Biochemist: An arginine stands out on one strand of this target, near a helix that carries an aspartate. The protein is the LpdD-like chaperone-like domain-containing protein from Bilophila.

Its sequence is: MIGDATLTRLVRGKEIVLNARRQGGDCLLSVTGGDAPHIGAAALCADGEIRRLDRNGHREGELAAELAERAASKLGCCVCAVCGIHFDGISRAEIASVVAAVRDMADTWLGSASHH

The starting minibinder, 70 residues long, is: DNYEIILVRPGYDPADDALIKRLIREAIERTKGRPYSMVRELARLLEKNGFRAEHMKQGKVLRLFFEKIQ

Modelled complex:
Amino acid sequence: MIGDATLTRLVRGKEIVLNARRQGGDCLLSVTGGDAPHIGAAALCADGEIRRLDRNGHREGELAAELAERAASKLGCCVCAVCGIHFDGISRAEIASVVAAVRDMADTWLGSASHH
Amino acid sequence: DNYEIILVRPGYDPADDALIKRLIREAIERTKGRPYSMVRELARLLEKNGFRAEHMKQGKVLRLFFEKIQ
Repeated sequence: MIGDATLTRLVRGKEIVLNARRQGGDCLLSVTGGDAPHIGAAALCADGEIRRLDRNGHREGELAAELAERAASKLGCCVCAVCGIHFDGISRAEIASVVAAVRDMADTWLGSASHH
Repeated sequence: DNYEIILVRPGYDPADDALIKRLIREAIERTKGRPYSMVRELARLLEKNGFRAEHMKQGKVLRLFFEKIQ
């Protein structure tokens, strides 16, 4: 059973933290990190519908929506995901690394996928 | 040694956050940040401080699972 967890990834010497908290049969996800953790976007996946609010552009919003949808599909429940990650002077390649790190943490939390 | 490290703690207990952060820092310092050595050292430090710890390598990702011994 996939339950509460805290996952941490180090990127550029700073922590990126995914926190998963079960709320009854539903789930709250929080992804924060970098030089200035904050709330940049939120997404709710409920009843097969995604609703999204953005503050800092589409990258955090797209990630929040992705996480909410993936977790809702896997768990069969309502998921709200909140993301806020900021690094000063980050490059495109470094942004891709941050997104990959968050996806890896989500993959780890949602199950033990193995390669054959 | 271009490994990515994921620390995985089931549950949530903020009372231990300061301790865990200190152990991470200590492990990084003792191993000069080398990923595999750091994860092994962190696992040893966690076990000395009341956690059960296991680590595993999967491709280029090192996962350290740990939880407080009840």

Structural biologist: Every structure and binding effect here comes from computation rather than measurement. Each candidate is compared with the template, the best design so far. We begin with the starting minibinder, which has no reliable placement on the target.

Biochemist: Is K32→D/E41→L/H55→Q in the binder likely to strengthen binding?

Structural biologist: No, it is predicted to weaken it. The swaps sit in a loop, the second helix and the second strand, respectively. Neither version docks convincingly, so contacts cannot explain the drop.

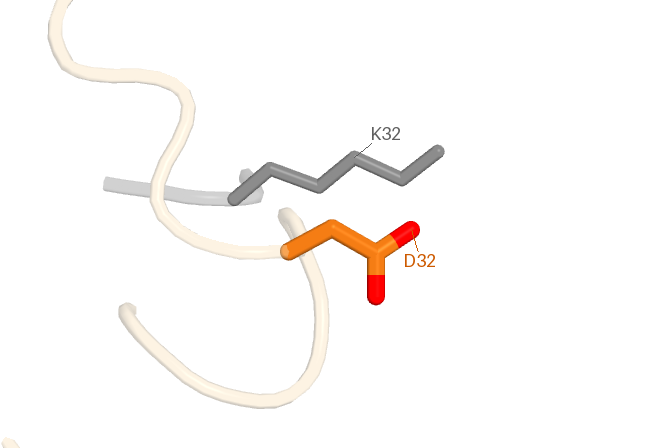
Close-up of K32→D with the old binder overlaid on the new pose, the old side chain gray and the new one orange; target residues, blue in other close-ups, are too distant to appear. Only one of the repeated predictions is pictured each time, with dashes for its possible hydrogen bonds; the description keeps to bonds found in a majority of the models.

Biochemist: How does predicted affinity change with P10→L?

Structural biologist: It rises, and this candidate becomes the template. The binder now has a credible placement, with its L10, in the first strand, just brushing target D4 and A5. So little contact suggests the gain comes from removing proline, which fits poorly in a regular strand.

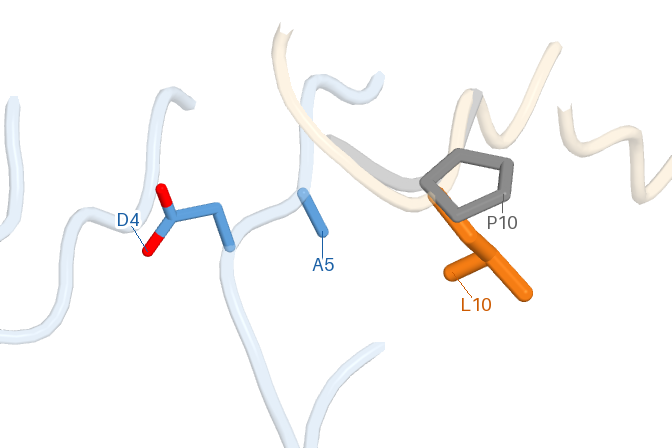
P10→L, with target D4 and A5.

Biochemist: Briefly, what does the binder swap R9→S do to binding?

Structural biologist: It impairs predicted binding severely. Binder R9 makes a backbone hydrogen bond with target T6 and rests against it; with serine, the docking becomes uncertain. Serine has the same backbone groups, so the longer side chain probably helps hold the first strand in place.

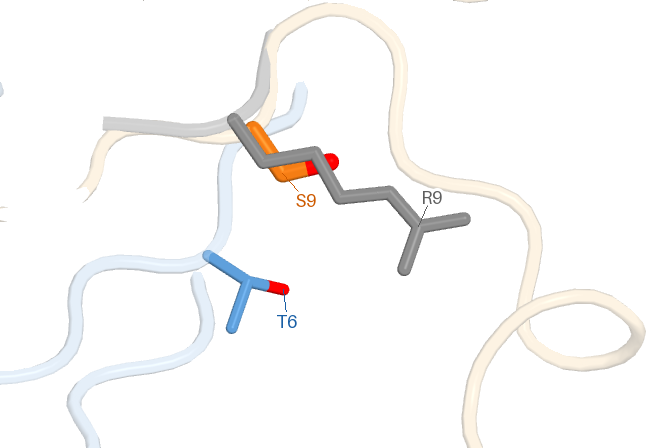
Binder R9→S, with target T6.

Biochemist: True or false: I6→Q would impair recognition of the target.

Structural biologist: False; predicted recognition improves greatly, and the swap joins the template. In the first strand, I6 lies against target L7, D104 and M105. Glutamine instead leans on target R9 and hydrogen bonds to it and to T108, suggesting that this partly charged patch prefers a polar partner. Meanwhile, binder E4 stops touching target R9, while binder R63 comes near that like charge and loses its packing against target T108.

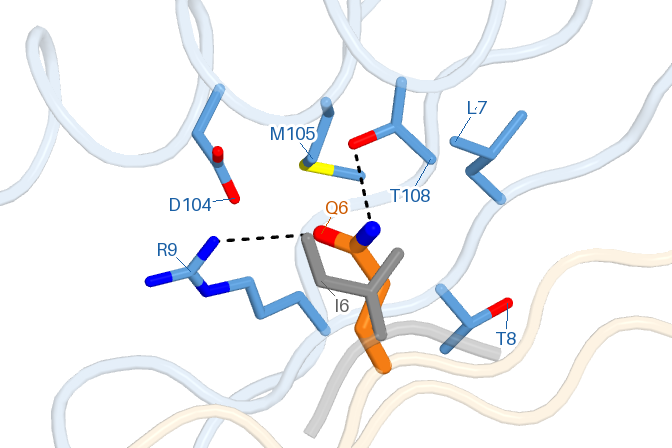
I6→Q, with target L7, R9, D104, M105 and T108.

Biochemist: Should the binder swap L7→A be avoided?

Structural biologist: Yes, predicted binding drops sharply. Binder L7 pairs its backbone with target T8, and the alanine candidate has no dependable placement. Alanine is smaller and less inclined to form strands, so it may undermine the strand that does the pairing.

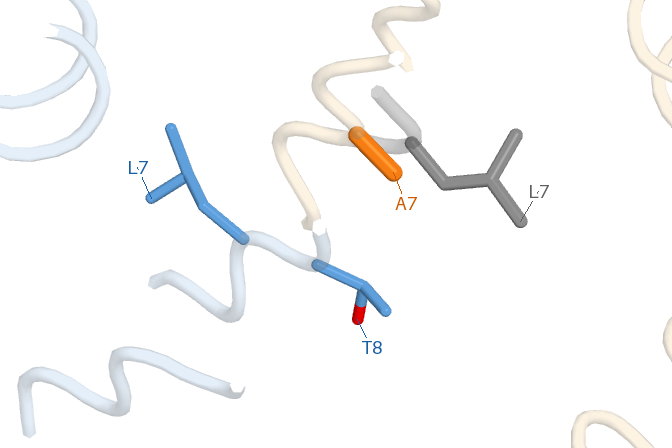
Binder L7→A, with target L7 and T8.

Biochemist: Is G11→K likely to strengthen binding?

Structural biologist: No, it is expected to weaken it. This loop position keeps its backbone hydrogen bond to target D4. Its binder neighbour Y12 leaves target R21, bonds to the backbone of target D4 and settles against A5 and T6. The added contacts bring no net benefit, perhaps because the loop is strained without glycine.

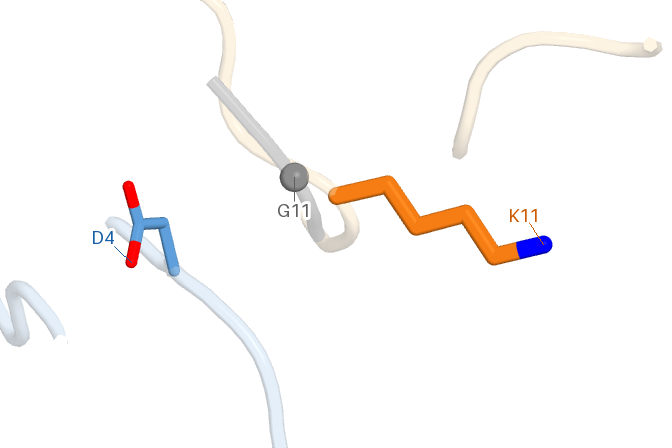
G11→K, with target D4.

Biochemist: Describe the change in predicted affinity with R63→A.

Structural biologist: It falls steeply. From the binder's third strand, R63 forms a salt bridge with target D104 and a hydrogen bond with T108, whereas alanine makes no lasting contact. Those links to the target helix appear to outweigh any repulsion from nearby target R9.

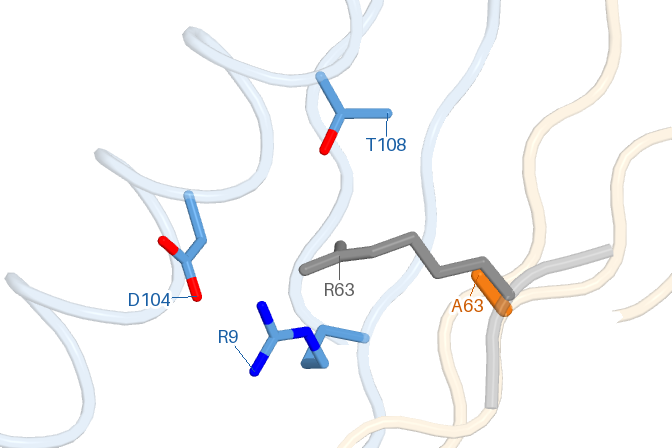
R63→A, with target R9, D104 and T108.

Biochemist: In short, what does Q6→E do?

Structural biologist: It improves predicted binding, so the template now carries E6. Glutamine's hydrogen bonds to target R9 and T108 give way to a salt bridge with that arginine, which binder V61 now touches too. The charge pairing may explain the gain, although it also puts the glutamate near negatively charged target D104.

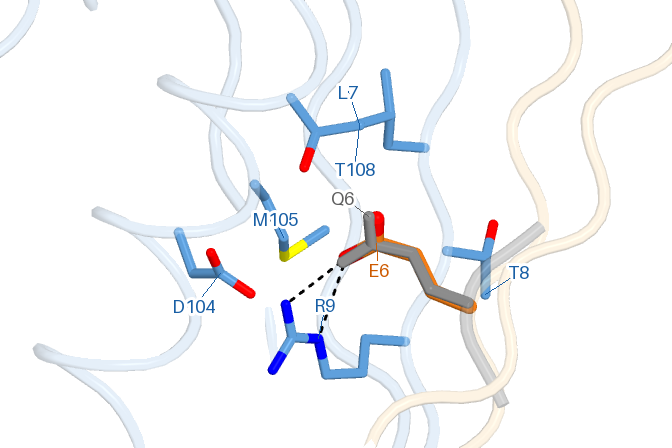
Q6→E, with target R9, D104, M105 and T108.

Biochemist: True or false: on this template, R63→A would impair recognition.

Structural biologist: True, modelled recognition suffers. The bonds from R63 to target D104 and T108 disappear again, and binder V61 leaves target R9. Binder E6 moves clear of target D104, lies against M105 and hydrogen bonds to its backbone and to T108. That adjustment may cushion the loss, but R63 stays.

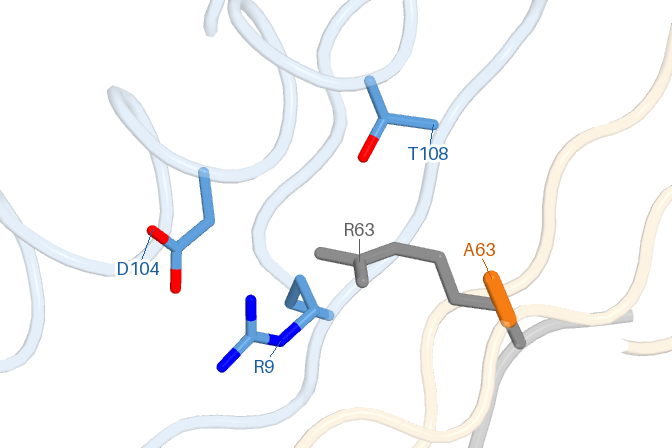
R63→A on the E6 template, with target R9, D104 and T108.

Biochemist: Should G11→H be avoided?

Structural biologist: Yes, computed binding drops a long way. The backbone hydrogen bond to target D4 survives, and binder E6 even gains a hydrogen bond to target T108, so the contacts don't explain it. As with lysine, the loop may need a shape that glycine adopts more easily.

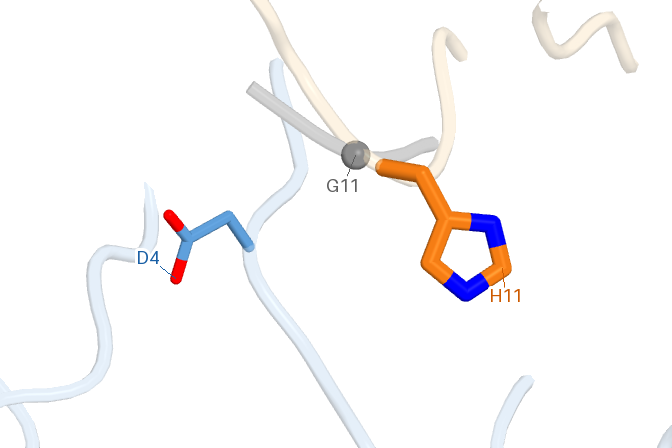
G11→H, with target D4.

Biochemist: Is I5→L likely to strengthen binding?

Structural biologist: No, it is predicted to be about neutral, and the template keeps I5. Either residue pairs with target L10 through the backbone of the first strand, a bond that seems indifferent to this small change in side-chain shape.

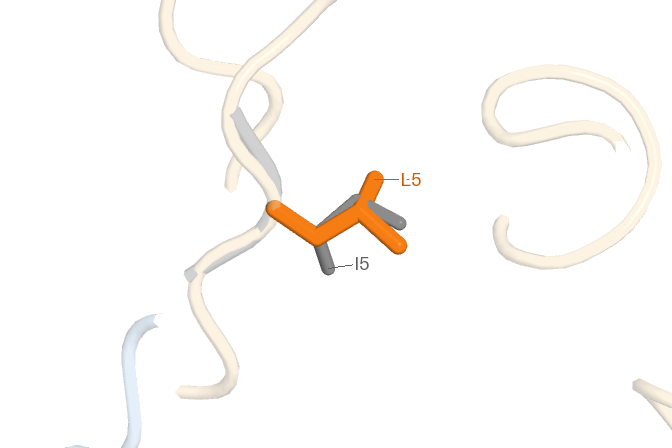
I5→L, with no target residue near enough to be drawn.

Biochemist: What happens to predicted affinity with G11→S?

Structural biologist: It falls. Serine loses the backbone hydrogen bond and only grazes target D4. Lysine and histidine keep that bond and still fare worse than glycine, so the likelier common cause is the loss of glycine's backbone freedom.

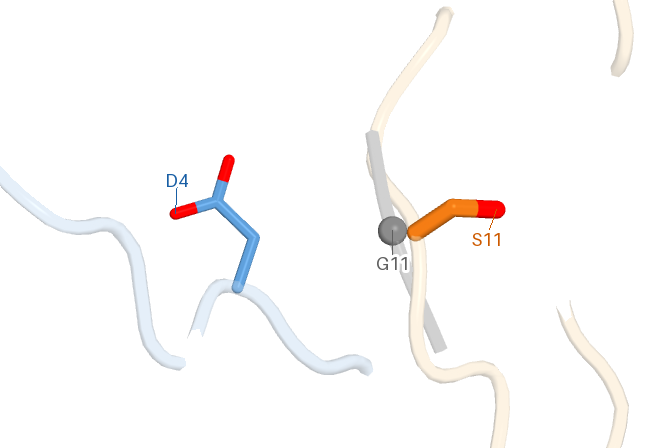
G11→S, with target D4.

Biochemist: Briefly, how does Y12→N affect binding?

Structural biologist: It has no appreciable predicted effect, so tyrosine stays. In the loop, Y12 lies against target D4 and R21, while asparagine keeps only the contact with D4. The ring's contact with R21 therefore seems to add little on this template.

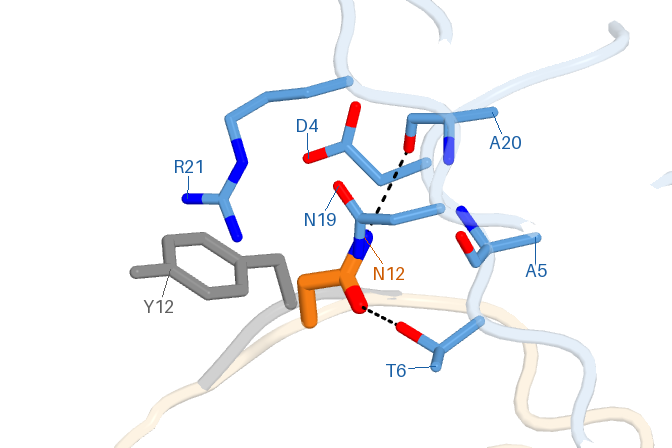
Y12→N, with target D4, A5, T6, N19, A20 and R21.

Biochemist: True or false: R63→T would impair recognition.

Structural biologist: True, according to the prediction. Threonine suits a strand but makes no stable contact with the target, so the bonds to D104 and T108 are lost. Binder E6 shifts from target D104 to touch and hydrogen bond with T108, without making up the difference. Arginine's reach and charge are probably what both threonine and alanine lack.

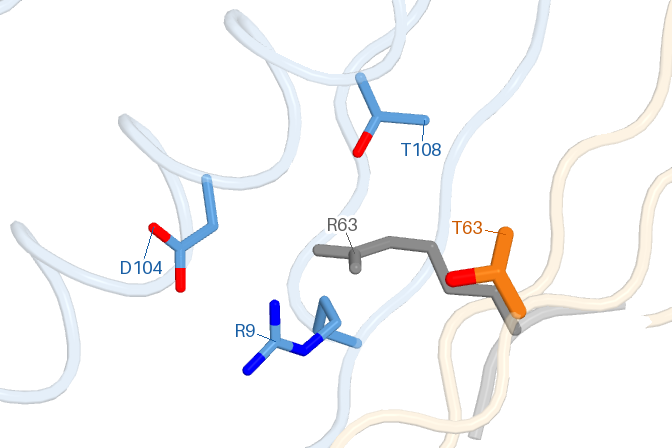
R63→T, with target R9, D104 and T108.

Biochemist: Should the binder combination I5→V/L7→I/P35→A be avoided?

Structural biologist: Not necessarily; it is predicted to be neutral, and the template is unchanged. V5 loses the backbone bond to target L10 and only skims T8, R9 and L10. I7 preserves the pairing with target T8, and position 35, in the second helix, has no lasting target contact either way. Binder E6 adds contacts with target M105 and T108. Gains and losses could be cancelling out.

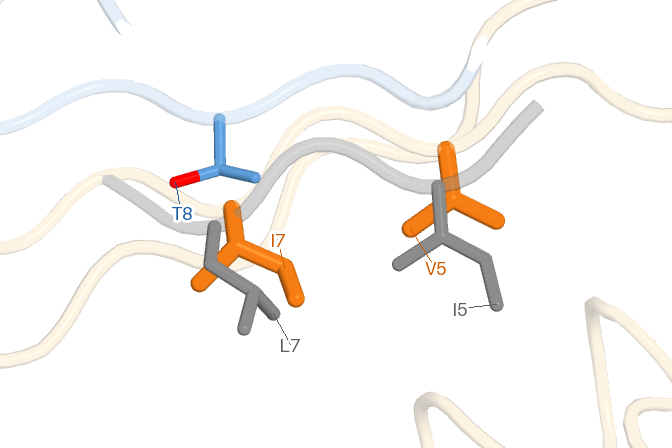
Binder L7→I and I5→V, with target T8.

Biochemist: Is I5→V/D16→N/S37→A likely to strengthen binding?

Structural biologist: Yes, predicted binding improves, and all three swaps enter the template. V5 again trades its backbone bond to target L10 for glancing contacts. Positions 16 and 37, in the first and second helices, have no persistent target contact before or after. Binder E6 gains contact with target M105 and a hydrogen bond to T108, and binder Y12 gains a hydrogen bond to target R21. These may help, but no single swap can take the credit.

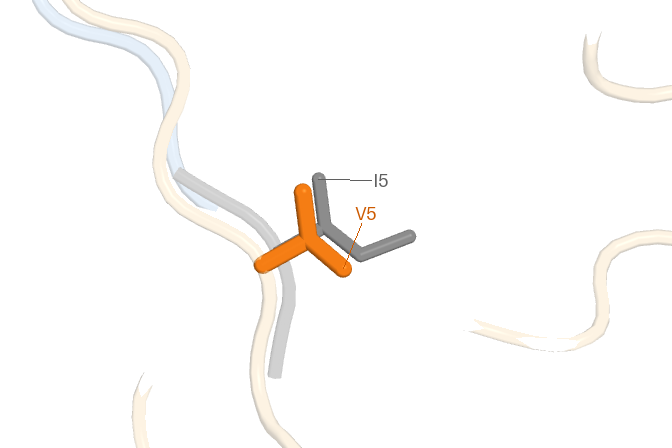
I5→V, with no target residue close enough to be shown.

Biochemist: Describe the change in predicted affinity with K32→G.

Structural biologist: It holds steady, and the template keeps K32. Neither residue at this loop position makes lasting contact with the target, which probably explains the indifference.

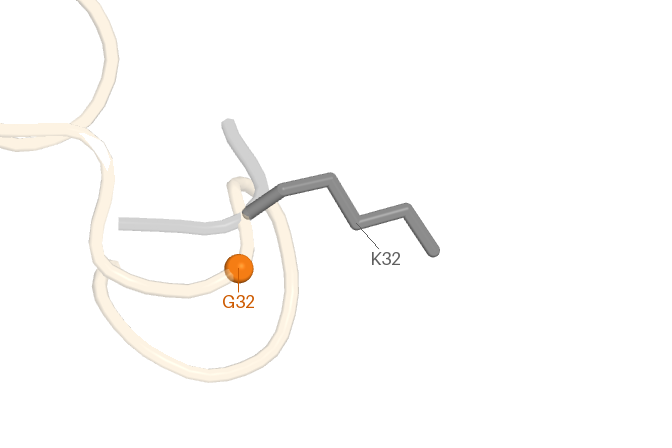
K32→G, with no target residue near enough to be drawn.

Biochemist: Briefly, what does E6→Q do to binding?

Structural biologist: It has no appreciable predicted effect, so E6 stays. Glutamine still lies against target R9 and M105 and hydrogen bonds to T108. The salt bridge to target R9 goes, as does binder V61's contact there, but a hydrogen bond to target D104 replaces the pairing of like charges. These effects plausibly balance, so glutamate's earlier advantage seems to depend on the rest of the binder.

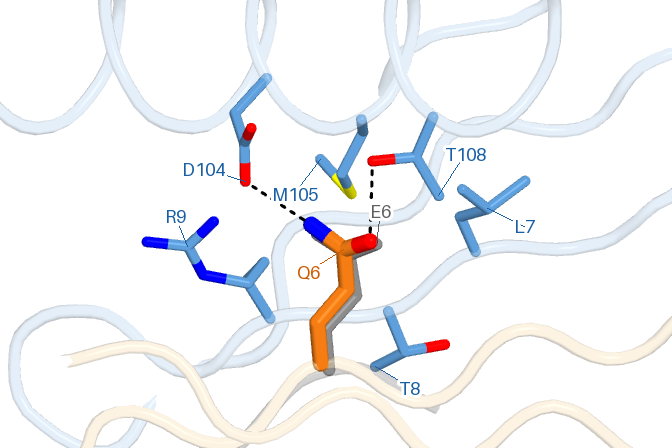
E6→Q, with target R9, D104, M105 and T108.

Biochemist: Which design comes out best overall?

Structural biologist: The one carrying I5→V/I6→E/P10→L/D16→N/S37→A. It is predicted to bind far better than the start, with a confidently modelled interface.

Its sequence is: DNYEVELVRLGYDPANDALIKRLIREAIERTKGRPYAMVRELARLLEKNGFRAEHMKQGKVLRLFFEKIQ

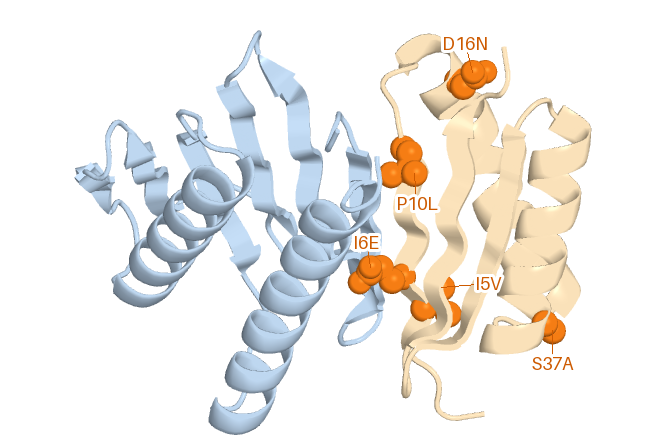
The whole final complex, with the target pale blue, the binder pale orange and the side chains that differ from the start as orange spheres.

Biochemist: So what does this target want from a binder?

Structural biologist: The predictions favor a strand and loop laid along the target's own backbone, with binder L7, R9 and G11 bonded to target T8, T6 and D4. They favor a sizeable hydrophobic residue over alanine at binder position 7, arginine over serine at 9, and leucine over proline at 10. At 11 they prefer glycine to lysine, histidine or serine.

Beside that pairing, they favor polar side chains directed at target R9, D104 and T108. Binder position 6 does well as glutamate or glutamine and poorly as isoleucine, and in the final model binder E4 adds another salt bridge to target R9. Binder V8, V61 and F65 rest against target L7, R9 and T108, respectively, though no swap tests them. Binder positions 5, 12 and 32 tolerate the single swaps tried. At 63, the predictions favor keeping arginine to reach target D104 and T108, and avoiding short side chains such as alanine and threonine.